Mutating an antibody Fv against ThiS

The target was ThiS, a small sulfur carrier protein of bacterial thiamine biosynthesis.

Target sequence: MNLKINGNQIEVPASVKTVAELLTHLELDNRIVVVERNKDILQKDDHTDTSVFDGDQIEIVTFVGGG

The site comprised a largely hydrophobic patch formed by strands and the end of a helix, a neighbouring charged loop, and the glycine-rich C-terminal tail.

Starting Fv: VH: EVQLVESGGGLVQPGGSLRLSCAASGFNILIRDMNWVRQAPGKGLEWVGFILSVVDGFTTEYSTSVKGRFTISRDNSKNTLYLQMNSLRAEDTAVYYCARTSPKNYFLFWGQGTLVTVSS VL: DIQMTQSPSSLSASVGDRVTITCRASSSISSLHWYQQKPGKAPKLLIYDASTLQSGVPSRFSGSGSGTDYTLTISSLQPEDFATYYCQQYSDNTFTFGQGTKLEIK

This is the structural model for those sequences.
């Protein structure tokens, strides 16, 4: 499945089905982030119940960068 | 299986330039923070710089010893990290490793390194 | 920048000895990691987060410490433990290694 993440085309495993699973795949589980899917800003509680589909546009805003 | 393979090392004269490559397999390089770490012969490990993942806008940072002379980049289509080294000096002689940052800011995955020798 | 100072710089010891290597940070840090490096090889992670043993690392290795003072202990030295050991931290968008401790086996 291909997603557009922060303006970049990125192939993710087919096992990634939700926004929460996408964040785990990106190693962002323990960071404070804001996720926008197809122009809709998601609340944190919605990450486990929001599906991702091929061709989705995802914007992730982080508040503390890693190394 | 995660693998990192550096290449492009060799002999170069002072003031010269060289580009190192790190070919990644088993993961997408764009979604991980990546680093260059070097080790002069008989000396300790020295962090050179990083490029952050797509989530952090591919932000780069460098050690003061190389800032202004070295540039880290990547190629999406080749799953490859680069280190462009300009204005090389004798003190840049080292084995250069690429390494992937883990979430707790340690390095579990390393390449085997490539030797750069800066000598007349 | 935070500077990391390891002690001792080198050490000779016998098989079966208890060995302690220290790492001191110039100011308080939140986390510290330990690596083993053998000649001609990339570093190998031993311990992360001061005290957590990496999978596959023998239980004779242990780590402790917080703030500025951290230790790596080998409880019963084995011949394969001949190596150089490094500590490492991350702060202020930079990674810093200690200068290394070379452990020689008699």

All structures and outcomes here were computed by a predictive model, and none was measured. The prefixes H: and L: mark the binder's heavy and light chains, each numbered sequentially, and unprefixed residues belong to the target.

At the start, H:Ile31, H:Val54 and H:Val55 covered the hydrophobic patch, which included target Ile10, Leu26, Leu28 and Ile60. H:Arg32 and H:Asp56 formed salt bridges with Glu27 and Arg31, respectively, while residues from both chains surrounded the terminal Gly67.

1. H:D33N and H:S53L were made together. In CDR-H1, H:Asp33 had rested against Gly67 and hydrogen-bonded to its backbone, while H:Ser53 in CDR-H2 had no lasting contact. The pair was predicted to improve binding and entered the parent sequence, the best design so far. H:Asn33 kept both interactions, H:Leu53 grazed Leu26 and Arg31, and H:Asp56 lost a hydrogen bond to Thr62. Removing a negative charge near the target's C-terminus may have helped, but this trial could not separate the two mutations.

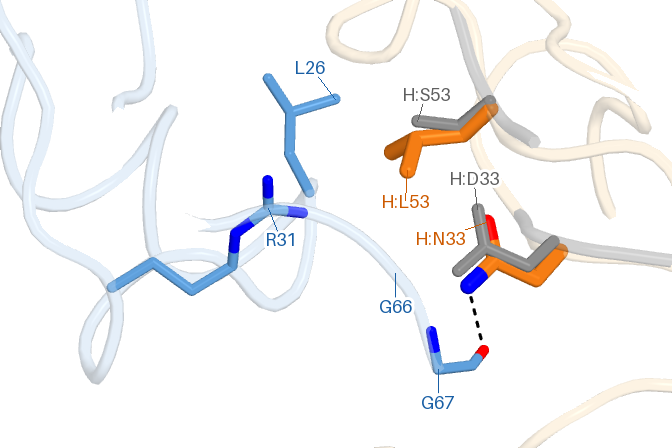
H:D33N and H:S53L with target Leu26, Arg31, Gly66 and Gly67, showing old side chains in gray, new ones in orange and target residues in blue. These views use one predicted model apiece and draw its polar contacts as dashes; some don't hold up in repeat predictions, and the text doesn't count them.

2. H:T101I replaced a CDR-H3 threonine that lay against Gly67. Predicted affinity decreased sharply, and the mutation was dropped. Isoleucine still touched Gly67, and H:Asn33 gained a hydrogen bond to the Gly66 backbone, so the contacts alone did not explain the loss. A larger side chain without a hydroxyl may have suited the polar end of the tail poorly.

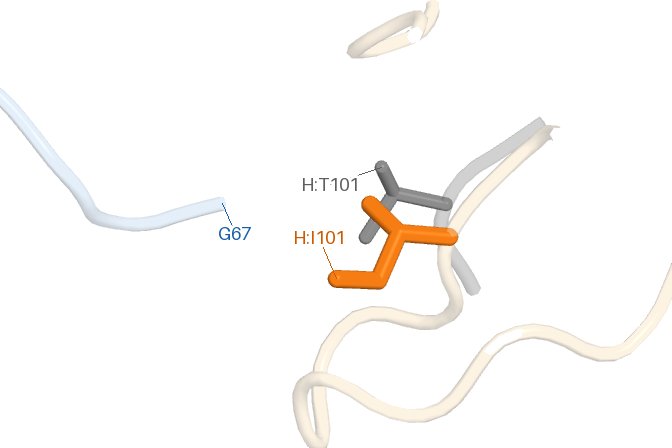
H:T101I beside target Gly67.

3. H:T101S changed the same threonine next to Gly67. This was predicted to strengthen binding and was carried forward. H:Ser101 hydrogen-bonded to the Gly67 backbone, while H:Asn33 and H:Asp56 gained hydrogen bonds to the backbones of Gly66 and Gly65, respectively. Keeping the hydroxyl while removing a methyl group probably let the tail settle among its polar partners.

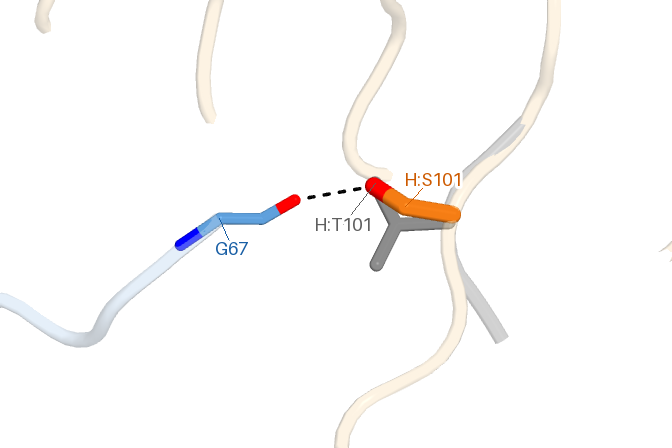
H:T101S beside target Gly67.

4. H:N33L replaced the asparagine that bonded to the Gly66 backbone and touched Gly67. The variant was expected to be a much weaker binder and was not kept. It could not be placed reliably on the target, leaving no contacts to interpret. Leucine is close to asparagine in size but has no side-chain hydrogen bonding, which suggested that the amide mattered.

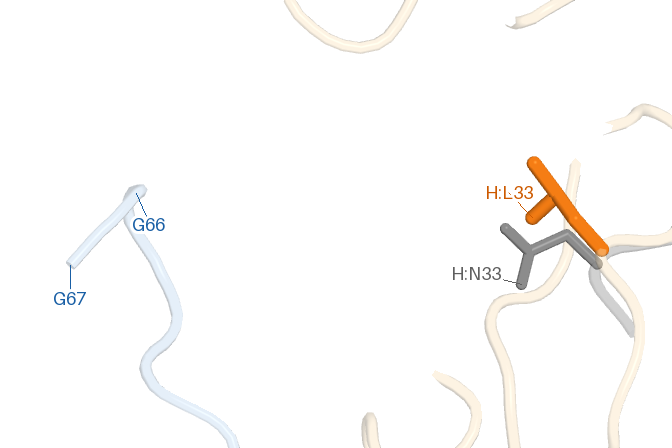
H:N33L with target Gly66 and Gly67.

5. H:N105H altered a CDR-H3 residue that only brushed Gly66 and Gly67. The mutation was predicted to be helpful and joined the parent sequence. H:His105 lay against Gly66 and hydrogen-bonded to the Gly67 backbone, although H:Leu52 lost contact with Gly67. Glycine leaves its backbone accessible, and the imidazole ring plausibly offered it both a flat surface and a polar partner.

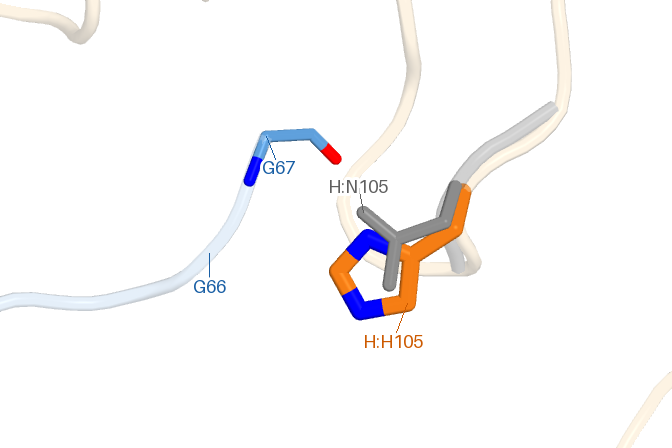
H:N105H with target Gly66 and Gly67.

6. H:N33D restored the starting aspartate where asparagine had bonded to Gly66 and contacted Gly67. The reversal was predicted to weaken binding, so asparagine stayed. H:Asp33 made no persistent target contact. L:Tyr90 lost its packing against Gly66 and its hydrogen bond to Gly67, while H:Val55 gained contact with Thr62. Repulsion from the terminal carboxylate was a possible cause, and the result supported a contribution from H:D33N in the first trial.

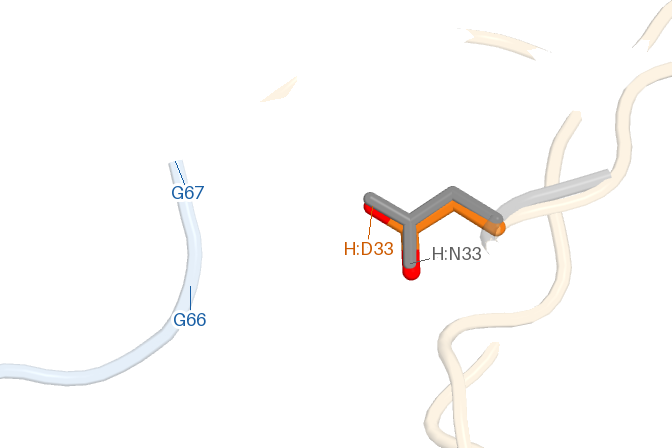
H:N33D with target Gly66 and Gly67.

7. H:N33V put valine in place of the same asparagine beside Gly66 and Gly67. Binding was predicted to be severely impaired, and the parent sequence stood. Valine touched Gly67 but made no hydrogen bond to Gly66. Together with the leucine and aspartate results, this pointed to a need for a polar, uncharged side chain.

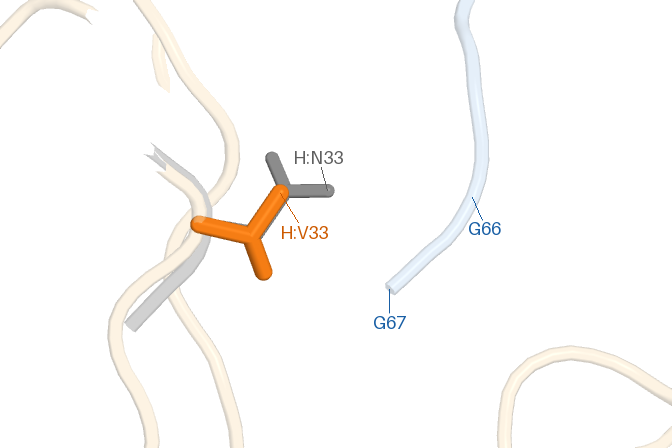
H:N33V with target Gly66 and Gly67.

8. H:V54S changed a CDR-H2 valine seated against Asn8 and Ile10. A large decrease in predicted affinity followed, and valine was retained. Serine only skimmed Asn8 and no longer reached Ile10. It was probably too small and polar to cover this part of the strand.

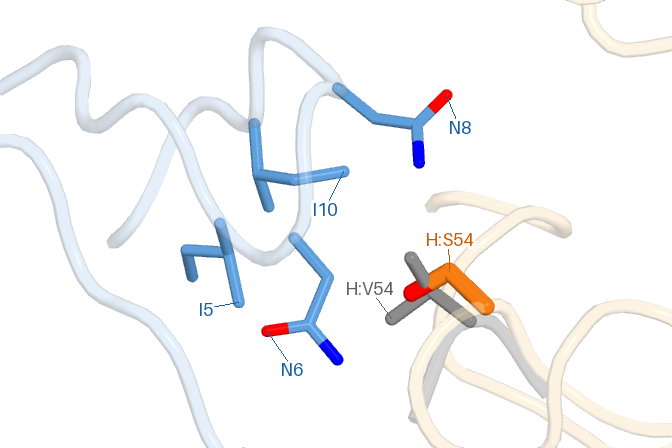
H:V54S with target Ile5, Asn6, Asn8 and Ile10.

9. H:D56G removed a CDR-H2 side chain at a position that formed a salt bridge with Arg31, touched Val64 and hydrogen-bonded to the Gly65 backbone. The mutation was predicted to be very harmful and was discarded. Glycine kept only a faint contact with Val64. Contacts along the tail also shifted: L:Tyr90 moved its hydrogen bond from Gly67 to Gly66, H:Phe50 met Gly66, and H:Leu52 met Val64. These apparently could not replace the aspartate's hold on both loop and tail.

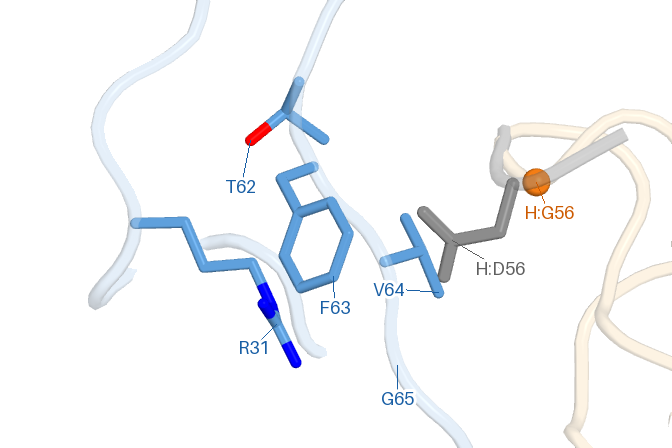
H:D56G with target Arg31, Thr62, Val64 and Gly65.

10. H:I31V was combined with H:V55L. In CDR-H1, H:Ile31 had contacted Ile10, His25 and Leu26, and in CDR-H2, H:Val55 had contacted Leu28 and Ile60. Together they were predicted to weaken binding greatly, and neither was kept. H:Val31 no longer reached His25, whereas H:Leu55 retained both partners. The salt bridge from H:Arg32 to Glu27 and the contact between H:Val54 and Ile10 also disappeared. The patch seemed sensitive to side-chain shape, though neither mutation could be blamed alone.

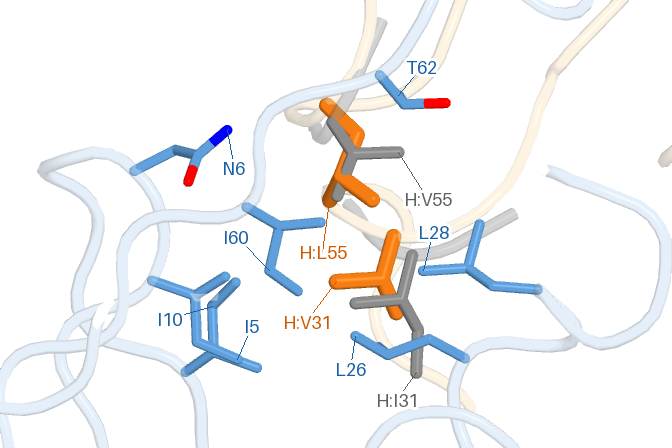
H:I31V and H:V55L with target Ile10, Leu26, Leu28 and Ile60.

11. H:V55H replaced the valine lying against Leu28 and Ile60. A far weaker binder was expected, so the parent sequence was unchanged. No dependable binding arrangement emerged. A bulkier, polar ring was plausibly a poor match for these two aliphatic side chains.

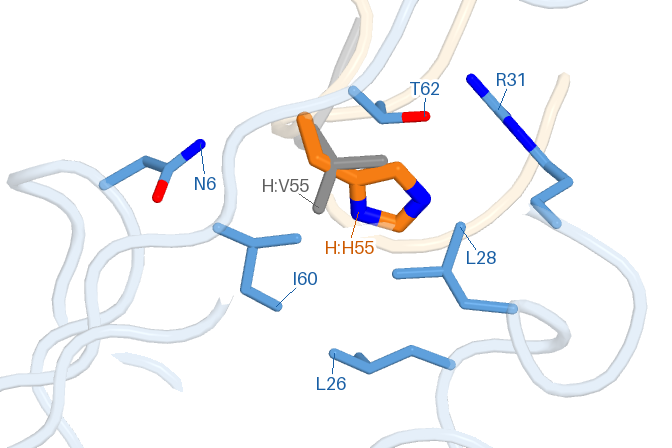
H:V55H with target Leu26, Leu28, Arg31 and Ile60.

12. H:N33L was tried again, now with H:His105 present, removing the asparagine that engaged Gly66 and Gly67. It was again predicted to impair binding severely and was dropped. The model could not settle on a trustworthy complex. The histidine's added contacts with the tail apparently did not make the amide dispensable.

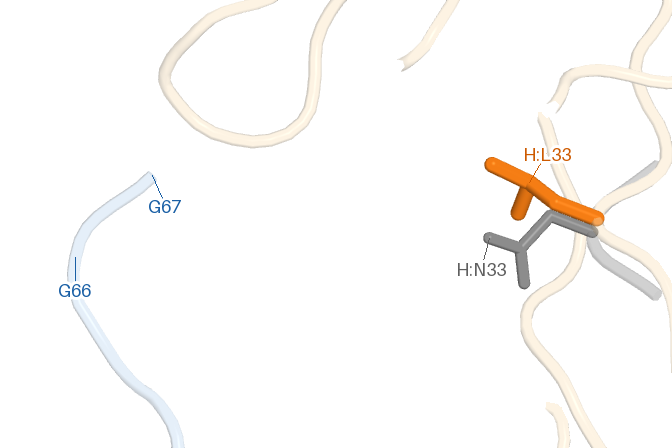
H:N33L near target Gly66 and Gly67.

13. H:L30H and L:F95Y changed a CDR-H1 leucine touching Ile10 and a CDR-L3 phenylalanine touching Gly67. Predicted affinity decreased, and the pair was set aside. Both new residues kept those contacts, and L:Tyr95 and H:Asn33 each gained a hydrogen bond to the Gly67 backbone, so the contacts did not account for the decline. Burying a new polar group at either position may have cost more than the bonds returned.

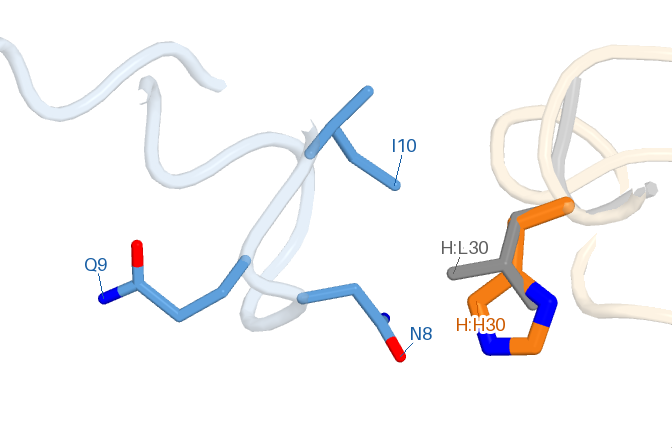
H:L30H with target Asn8, Gln9 and Ile10.

14. H:F58Y accompanied H:P103H. In CDR-H2, H:Phe58 had leaned on Asn8, and in CDR-H3, H:Pro103 had rested against Glu27. The combination was predicted to be strongly harmful and was not carried forward. Its placement on the target was too uncertain to assign contacts. Losing proline's restraint on the loop was one possible reason, but the added tyrosine hydroxyl could not be excluded.

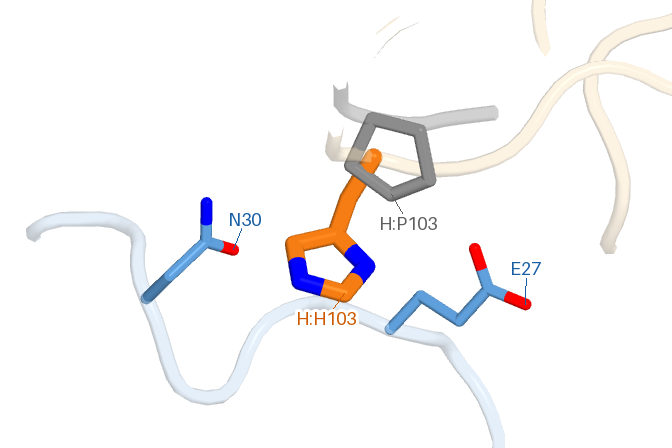
H:P103H with target Glu27 and Asn30.

15. H:P103N changed only the proline beside Glu27. It was predicted to weaken binding, and proline stayed. H:Asn103 formed backbone-mediated hydrogen bonds with Glu27 and touched both Glu27 and Asn30, but H:His105 lost its packing against Gly66. Proline may have held CDR-H3 in a shape that presented the histidine to the tail.

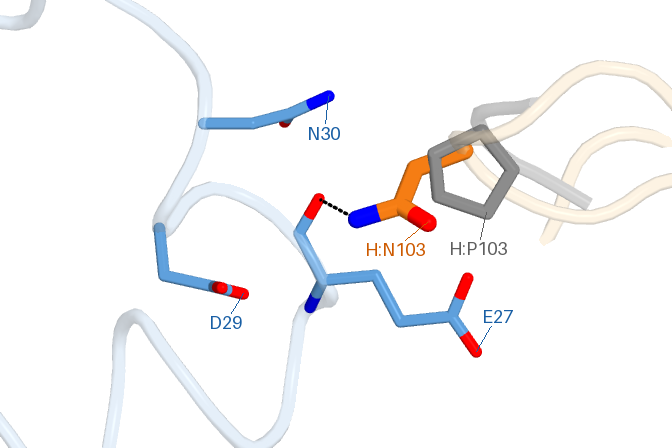
H:P103N with target Glu27, Asp29 and Asn30.

The best design was the parent sequence established in trial 5, carrying H:D33N, H:S53L, H:T101S and H:N105H. It was expected to be a much stronger binder than the starting Fv, and its interface was modelled with confidence.

Final Fv: VH: EVQLVESGGGLVQPGGSLRLSCAASGFNILIRNMNWVRQAPGKGLEWVGFILLVVDGFTTEYSTSVKGRFTISRDNSKNTLYLQMNSLRAEDTAVYYCARSSPKHYFLFWGQGTLVTVSS VL: DIQMTQSPSSLSASVGDRVTITCRASSSISSLHWYQQKPGKAPKLLIYDASTLQSGVPSRFSGSGSGTDYTLTISSLQPEDFATYYCQQYSDNTFTFGQGTKLEIK

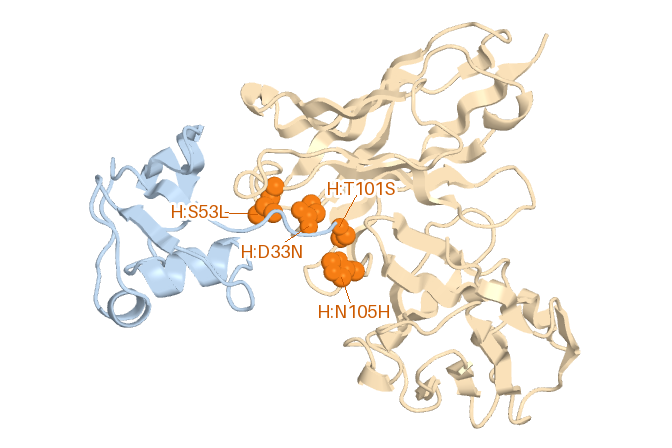
The final complex, with the target in pale blue, the binder in pale orange and side chains that differ from the start as orange spheres.

The predictions favored a binder that met the backbone of the target's glycine tail with well-placed polar groups: a neutral amide at H:Asn33, a small hydroxyl at H:Ser101 and an imidazole at H:His105. The rings of H:Phe50, L:Tyr90 and L:Phe95 completed this pocket. Beside it, acidic H:Asp56 linked Arg31 to the tail, and basic H:Arg32 paired with Glu27. On the hydrophobic patch, the predictions favored the aliphatic set of H:Ile31, H:Val54 and H:Val55. The contribution of H:Leu53 was never isolated.

The predictions argued against negative charge or hydrophobic side chains in place of H:Asn33, hydrophobic bulk at H:Ser101, polar replacements for the two valines, and removal of H:Asp56 or H:Pro103. Extra hydrogen bonds alone did not ensure higher predicted affinity, since several variants gained them and still fared worse.